User: The target is a DUF3846 domain-containing protein from Pseudomonadota. Its site spans helices, strands and loops, mixing many acidic side chains with some hydrophobic ones.

Target sequence: MADRVSVSITIGGNLPADQVPKLIELANASGLTLEWEGEALSDDDIKSGEHLRMRAHDVTIGDVDEIEEFCCINDLPFVCWTDGSAGSFNPETIIWVGEGPRHSFNATDDGKTLISEEEARELGSYEAILKHFALGSFEPPVLTIIPTNS

Starting minibinder, 91 residues: MEGLSREEKIRRGREELRRKARMGVVPGLSPEDAAFLIDFVDRYERDPSSVSEEDRERAIRLARRMLRSPRVMRNPFLRFLAKYLLSQLEQ

A model of the two together, with the target as the first chain:
Amino acid sequence: MADRVSVSITIGGNLPADQVPKLIELANASGLTLEWEGEALSDDDIKSGEHLRMRAHDVTIGDVDEIEEFCCINDLPFVCWTDGSAGSFNPETIIWVGEGPRHSFNATDDGKTLISEEEARELGSYEAILKHFALGSFEPPVLTIIPTNS
Amino acid sequence: MEGLSREEKIRRGREELRRKARMGVVPGLSPEDAAFLIDFVDRYERDPSSVSEEDRERAIRLARRMLRSPRVMRNPFLRFLAKYLLSQLEQ
């Protein structure tokens, strides 16, 4: 059995209308829903002008990778929280602001950014630490569905 | 992972890192950092004296970044590779 984790992902930005079916396909294949233990997504659930937040208790790591790649291909900023393992490692958020590299943060169960002593030493200054926390609190914009002409 | 030799675990770890790098999804690592680490592992395995202190320090930082990620920790081959590198380089 593949490793399964709780996941919460927020996606924003400008999504071409012709890509909405693919997003729904990926979300439903991974079990992501708008509410914990909710119903599978349909077209009515992807609304322009609202934050898109999806979650599931039982997602494989490979499915998370596919959704994040979809976001990068379509220039959709995101924040993806993946649960940790108590006593072993903390939850993680992966943040992509729409450009450049993805950023990884240790996080609490409620998504607040944590920093280790080692990370603080690597950052090297209070200013760098504050910038780290500022990035860790990134919130994607609302999702906007962009009409496709034909 | 059970039943695999240490050498096979290292080989599988390098293969997994290359695969993730091609996908652009190595947790905590940019594409440039992943490419560096792949090349570093190859050089170090052939000749540990061939790597500079600067490259050694960078590899340590990258392995530590990997081990902070649940995605790495839930991937036995990436986890093993990252831990292996730290055990070799932090001596």

How do they meet?

Model: The structures here are modeled, so every effect on binding is a prediction, not a measurement. Binder K20 forms a salt bridge with target D65, R64 with target E118, and R71 with target D65 and E68. Binder S69 hydrogen-bonds to target E92, while P70, M73 and R74 in helix 4 gather around target F89.

User: Taking the best binder so far as the parent sequence, what do G24→A and R61→E do?

Model: They are predicted to diminish binding. Loop residue G24 grazes target R102 in the parent, and R61 in helix 3 grazes target E122. Glutamate may be repelled there, but the variant has no reliable placement to confirm this.

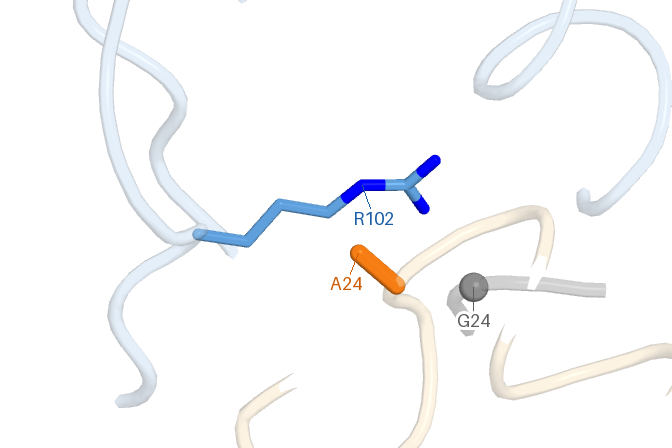
G24→A is shown beside target R102, with the old residue gray, the new one orange and the target blue. Here and below, any dashes link polar atoms that lie close in one sampled model; the text follows the consensus of the predictions, so the two can differ.

User: What about I38→V?

Model: It scores about level with the parent sequence, which stays. Neither side chain makes steady target contact from helix 2.

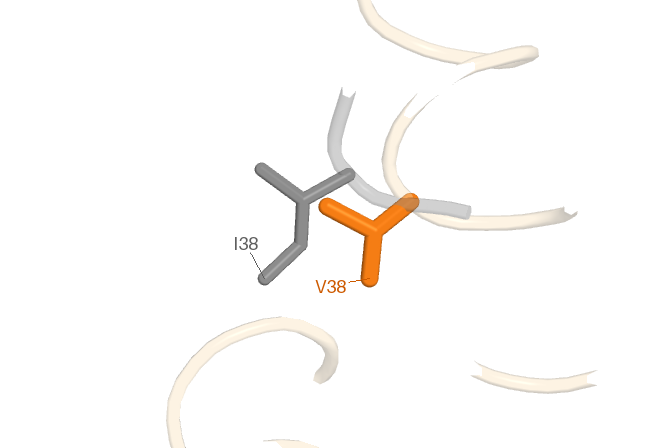
I38→V is shown with no target residue nearby.

User: And R64→H, P70→M and R71→E?

Model: This variant is predicted to destabilize the complex greatly. Its position is uncertain, but it removes two salt-bridging arginines and the proline resting against target F89. Glutamate at 71 plausibly repels target D65 and E68.

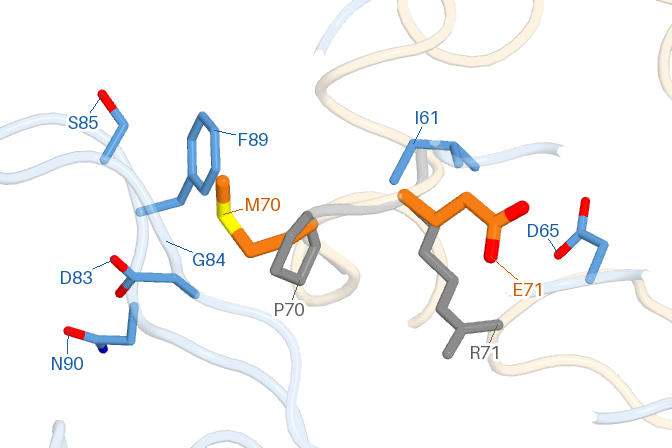
P70→M and R71→E are overlaid on the parent's pose near target I61, D65 and F89.

User: What happens with A35→D and R74→F?

Model: The pair is predicted to boost binding greatly, giving a new parent sequence. Position 35 in helix 2 makes no steady contact either way. F74 gives up arginine's hydrogen bonds to the backbone of target D83 and G84, and nestles against target M1, A2, D3, I61 and F89. An aromatic ring probably suits this largely nonpolar patch, though neither replacement is tested alone. Binder R61 and R65 also gain salt bridges to target E118, and R68 a backbone hydrogen bond to target N90.

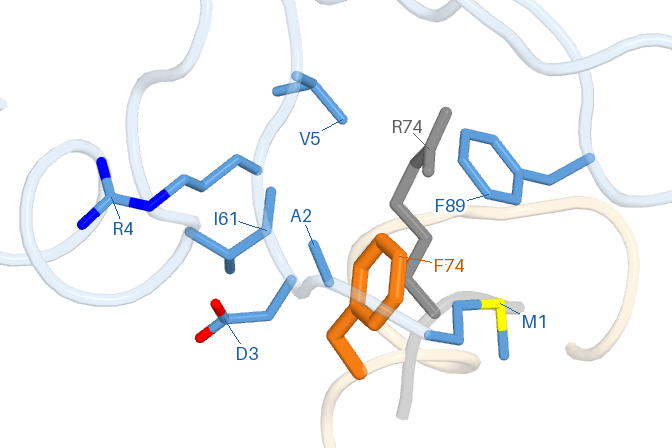
R74→F is shown among target M1, A2, D3, I61 and F89.

User: How do R68→S, P70→R and F74→R fare?

Model: They score far below the parent sequence. R70 pairs with target D83 and R74 with target D3, but position 74 leaves target F89. The backbone bond from 68 to target N90 disappears, as does binder K20's salt bridge. The new charge pairs apparently cannot compensate.

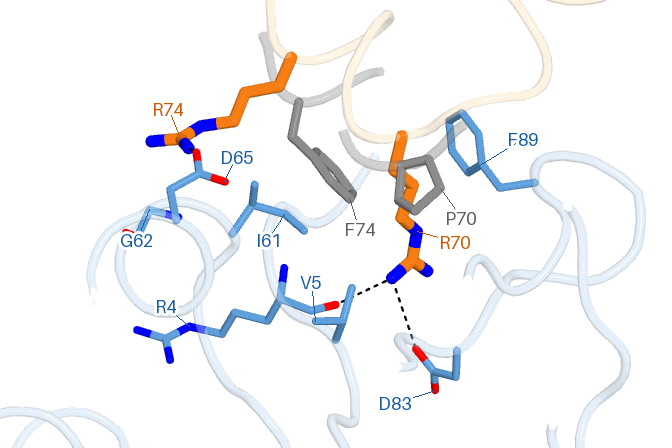
P70→R and F74→R are shown with target V5, I61, D83 and F89.

User: What does M73→I do?

Model: It is predicted to stabilize the complex and is carried forward. Methionine rests against target F89, whereas isoleucine only brushes S88 and F89, so local contacts do not explain the gain. Changes elsewhere may: binder M23 gains a backbone hydrogen bond to target R102, and P31 meets target H103.

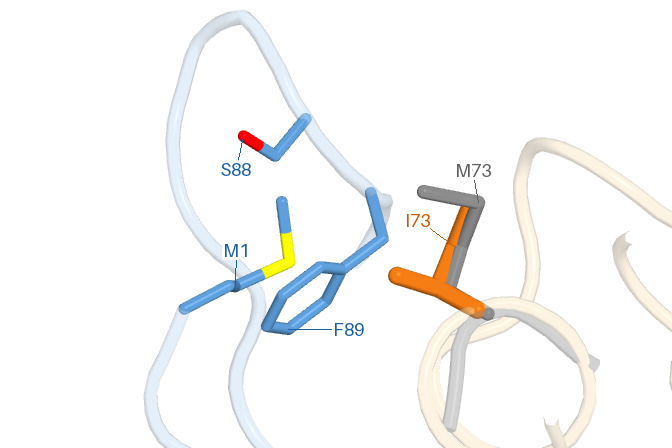
M73→I is shown near target M1, S88 and F89.

User: And V25→E with S69→K?

Model: These loop replacements are predicted to diminish binding sharply. E25 adds a salt bridge to target R102 but approaches the like-charged target E69. Binder K69 turns a hydrogen bond with target E92 into a salt bridge. Meanwhile, binder G28 loses its backbone bonds to target E92 and S104, which may outweigh those gains.

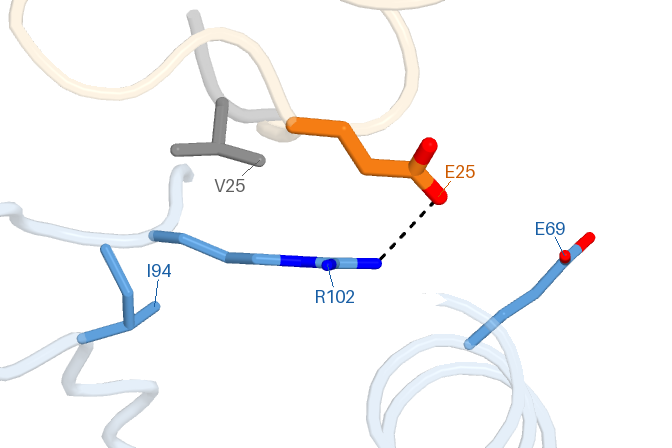
V25→E is shown with target E69, I94 and R102.

User: What about P27→F, P70→L and F74→R?

Model: The variant scores far below the parent sequence. Loop position 27 loses its light target contacts, and L70 keeps target F89 but not E92. R74 pairs with target D3 while abandoning I61 and F89, again suggesting that nonpolar packing matters here.

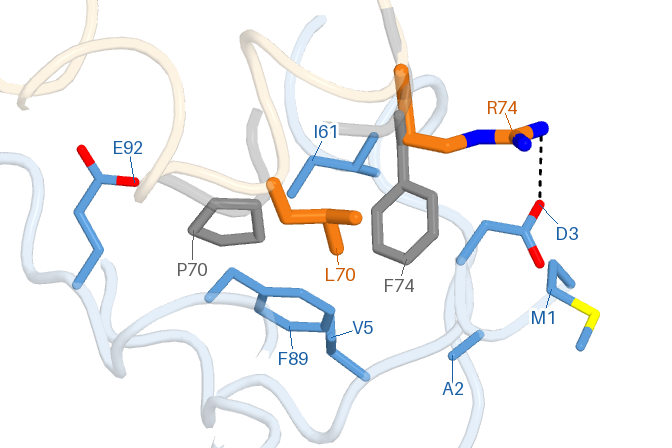
F74→R and P70→L are shown with target D3, I61, F89 and E92.

User: How does G28→K fare?

Model: It is predicted to destabilize the complex severely. Lysine forms a salt bridge with target E92 and a hydrogen bond with N106, replacing glycine's backbone bonds to target E92 and S104. Having no side chain probably lets glycine bring this loop close to the target's strands.

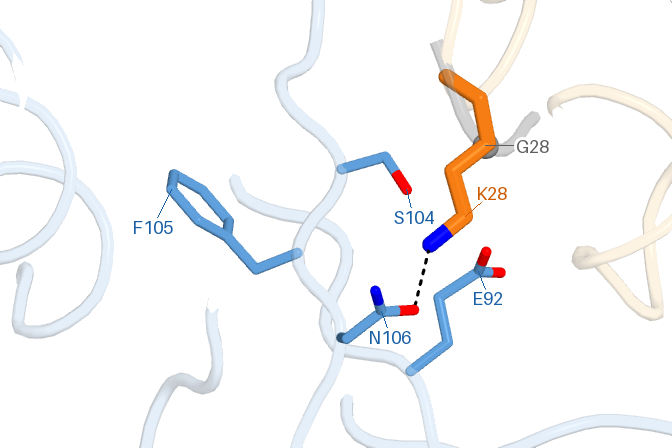
G28→K is shown beside target E92, S104 and N106.

User: What follows from M23→I, P70→S and F74→R?

Model: Together they are predicted to diminish binding. Position 23 in helix 1 loses its bond to target R102, S70 hydrogen-bonds to target E92, and R74 pairs with target D3 but leaves I61. The binder shifts and loses the backbone bonds of G24 and G28, a likely cost despite new contacts from its R68.

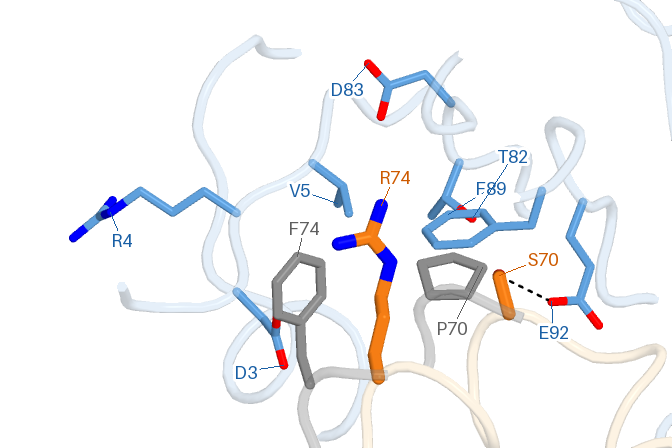
F74→R and P70→S are shown with target D3, V5, F89 and E92.

User: And M23→E, L67→H and P70→D?

Model: They score far below the parent sequence. In the parent, M23 bonds to target R102, L67 in helix 3 brushes target S88, and P70 lies against target F89 and E92. No dependable arrangement emerges for the variant, so repulsion from the acidic site is only a possible reason.

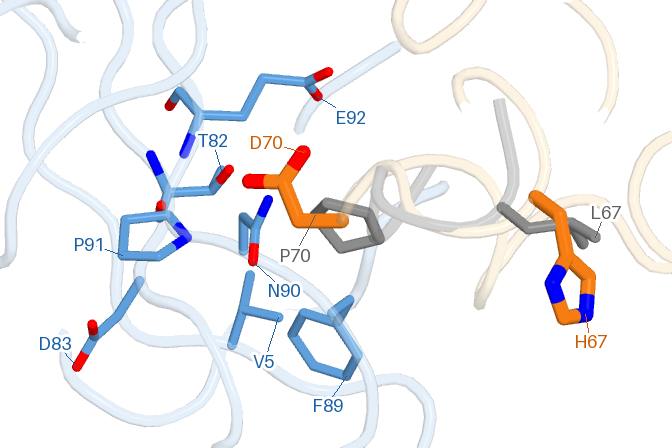
P70→D and L67→H are overlaid on the parent's pose near target D83, F89 and E92.

User: What about L29→Q, S69→K and R71→L?

Model: This combination is predicted to diminish binding greatly. L29 only grazes target S104, but S69 bonds to target E92 and R71 bridges target D65, E68 and E92. Leucine cannot supply those salt bridges, although the variant's placement is too uncertain to read new contacts.

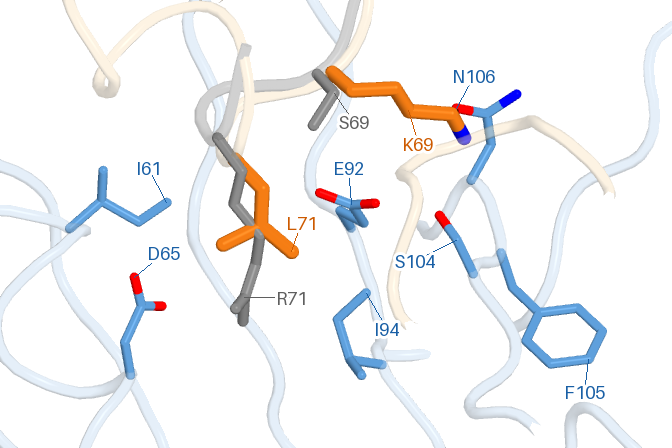
R71→L and S69→K are shown with target I61, D65, E92 and I94.

User: What do A34→G, D35→A and I38→V do?

Model: They are predicted to boost binding, and all three enter the parent sequence. None of these helix 2 positions steadily touches the target before or after, so contacts offer no explanation. Removing a negative charge might help against an acidic partner.

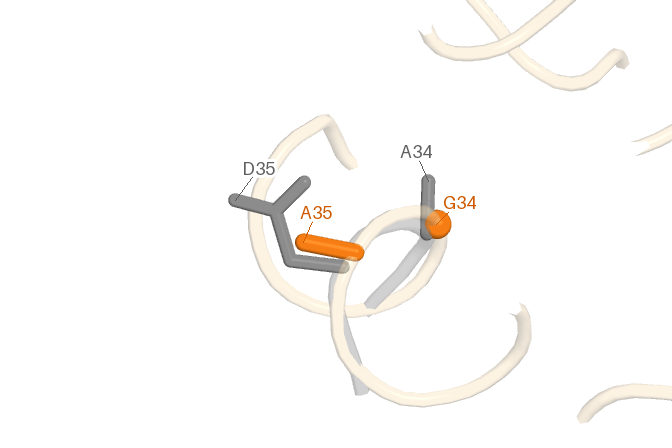
A34→G and D35→A are shown with no target residue nearby.

User: How about L29→F, R61→L and F74→L?

Model: The variant is predicted to destabilize the complex markedly. L74 retains target D3, I61 and F89 but loses A2, and loop residue F29 makes no steady contact. L61 gives up target E118 and E122, while binder R65 and R71 each lose a salt bridge, so weaker charge pairing may contribute.

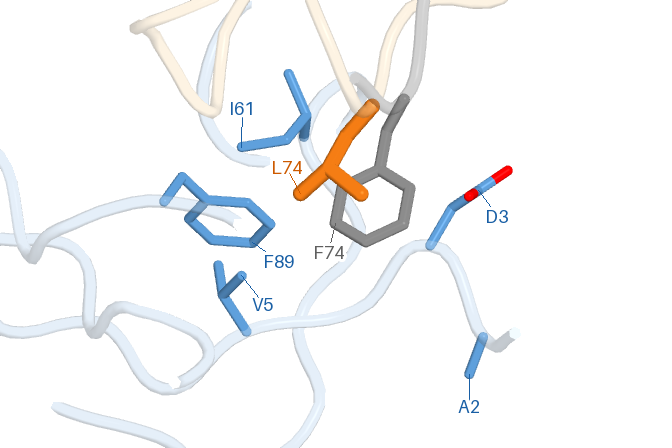
F74→L is shown among target A2, D3, I61 and F89.

User: And G24→W with R71→H?

Model: That pair scores far below the parent sequence. W24 keeps the backbone bond to target R102 and adds contact with C72 and P101. H71 still touches target I61, but a hydrogen bond to D65 replaces arginine's salt bridges. Histidine is probably too short and too weakly charged for this acidic cluster.

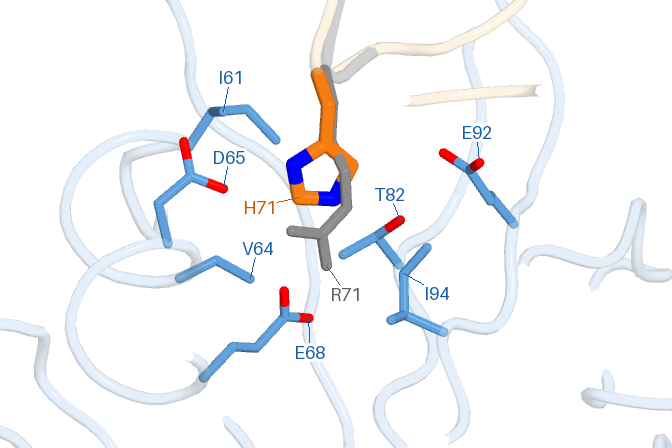
R71→H is shown with target I61, D65, E68 and E92.

User: What happens with V25→Y and R61→D?

Model: They are predicted to diminish binding substantially. Y25 reaches target I94 as well as R102. However, D61 gives up the salt bridge to target E122 and puts negative charge beside E118, which loses its pairing with binder R65. Repulsion is a plausible cause.

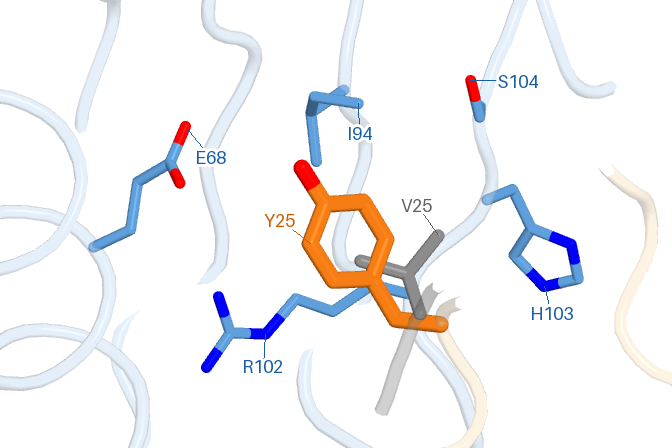
V25→Y is shown near target I94 and R102.

User: What about R65→K and F74→M?

Model: This variant scores below the parent sequence. In helix 3, K65 keeps target E122 but loses E118, and binder R61 loses both. M74 touches target D3 and V5 but not I61 or F89, suggesting that a flexible chain covers this patch less well than a ring.

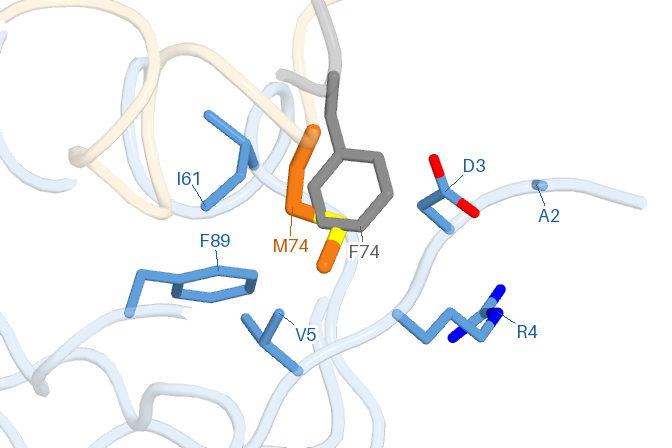
F74→M is shown among target D3, V5, I61 and F89.

User: Which design comes out best overall?

Model: The one carrying A34→G, I38→V, M73→I and R74→F, with position 35 back at alanine. It scores far above the start, and its interface is modeled with confidence.

Final sequence: MEGLSREEKIRRGREELRRKARMGVVPGLSPEDGAFLVDFVDRYERDPSSVSEEDRERAIRLARRMLRSPRVIFNPFLRFLAKYLLSQLEQ

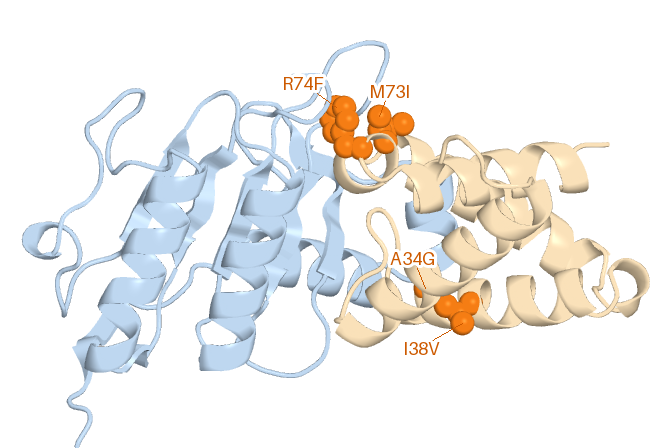
The final complex shows the target in pale blue and the binder in pale orange, with side chains that differ from the start as orange spheres.

User: What does this target want from a binder?

Model: The predictions favor nonpolar packing flanked by well-placed positive charges. Binder F74 covers target I61 and F89, with P70 and I73 also against F89. R71 reaches target D65, E68 and E92, K20 pairs with target D65, and R61 and R65 face target E118 and E122. Binder G24, G28 and R68 supply backbone hydrogen bonds.

They disfavor lysine at 28 and variants that put acids near the target's acidic groups or replace P70, R71 or F74, although those replacements come in combinations that blur individual effects. Extra salt bridges appear to be a poor trade when they cost existing packing or backbone bonds.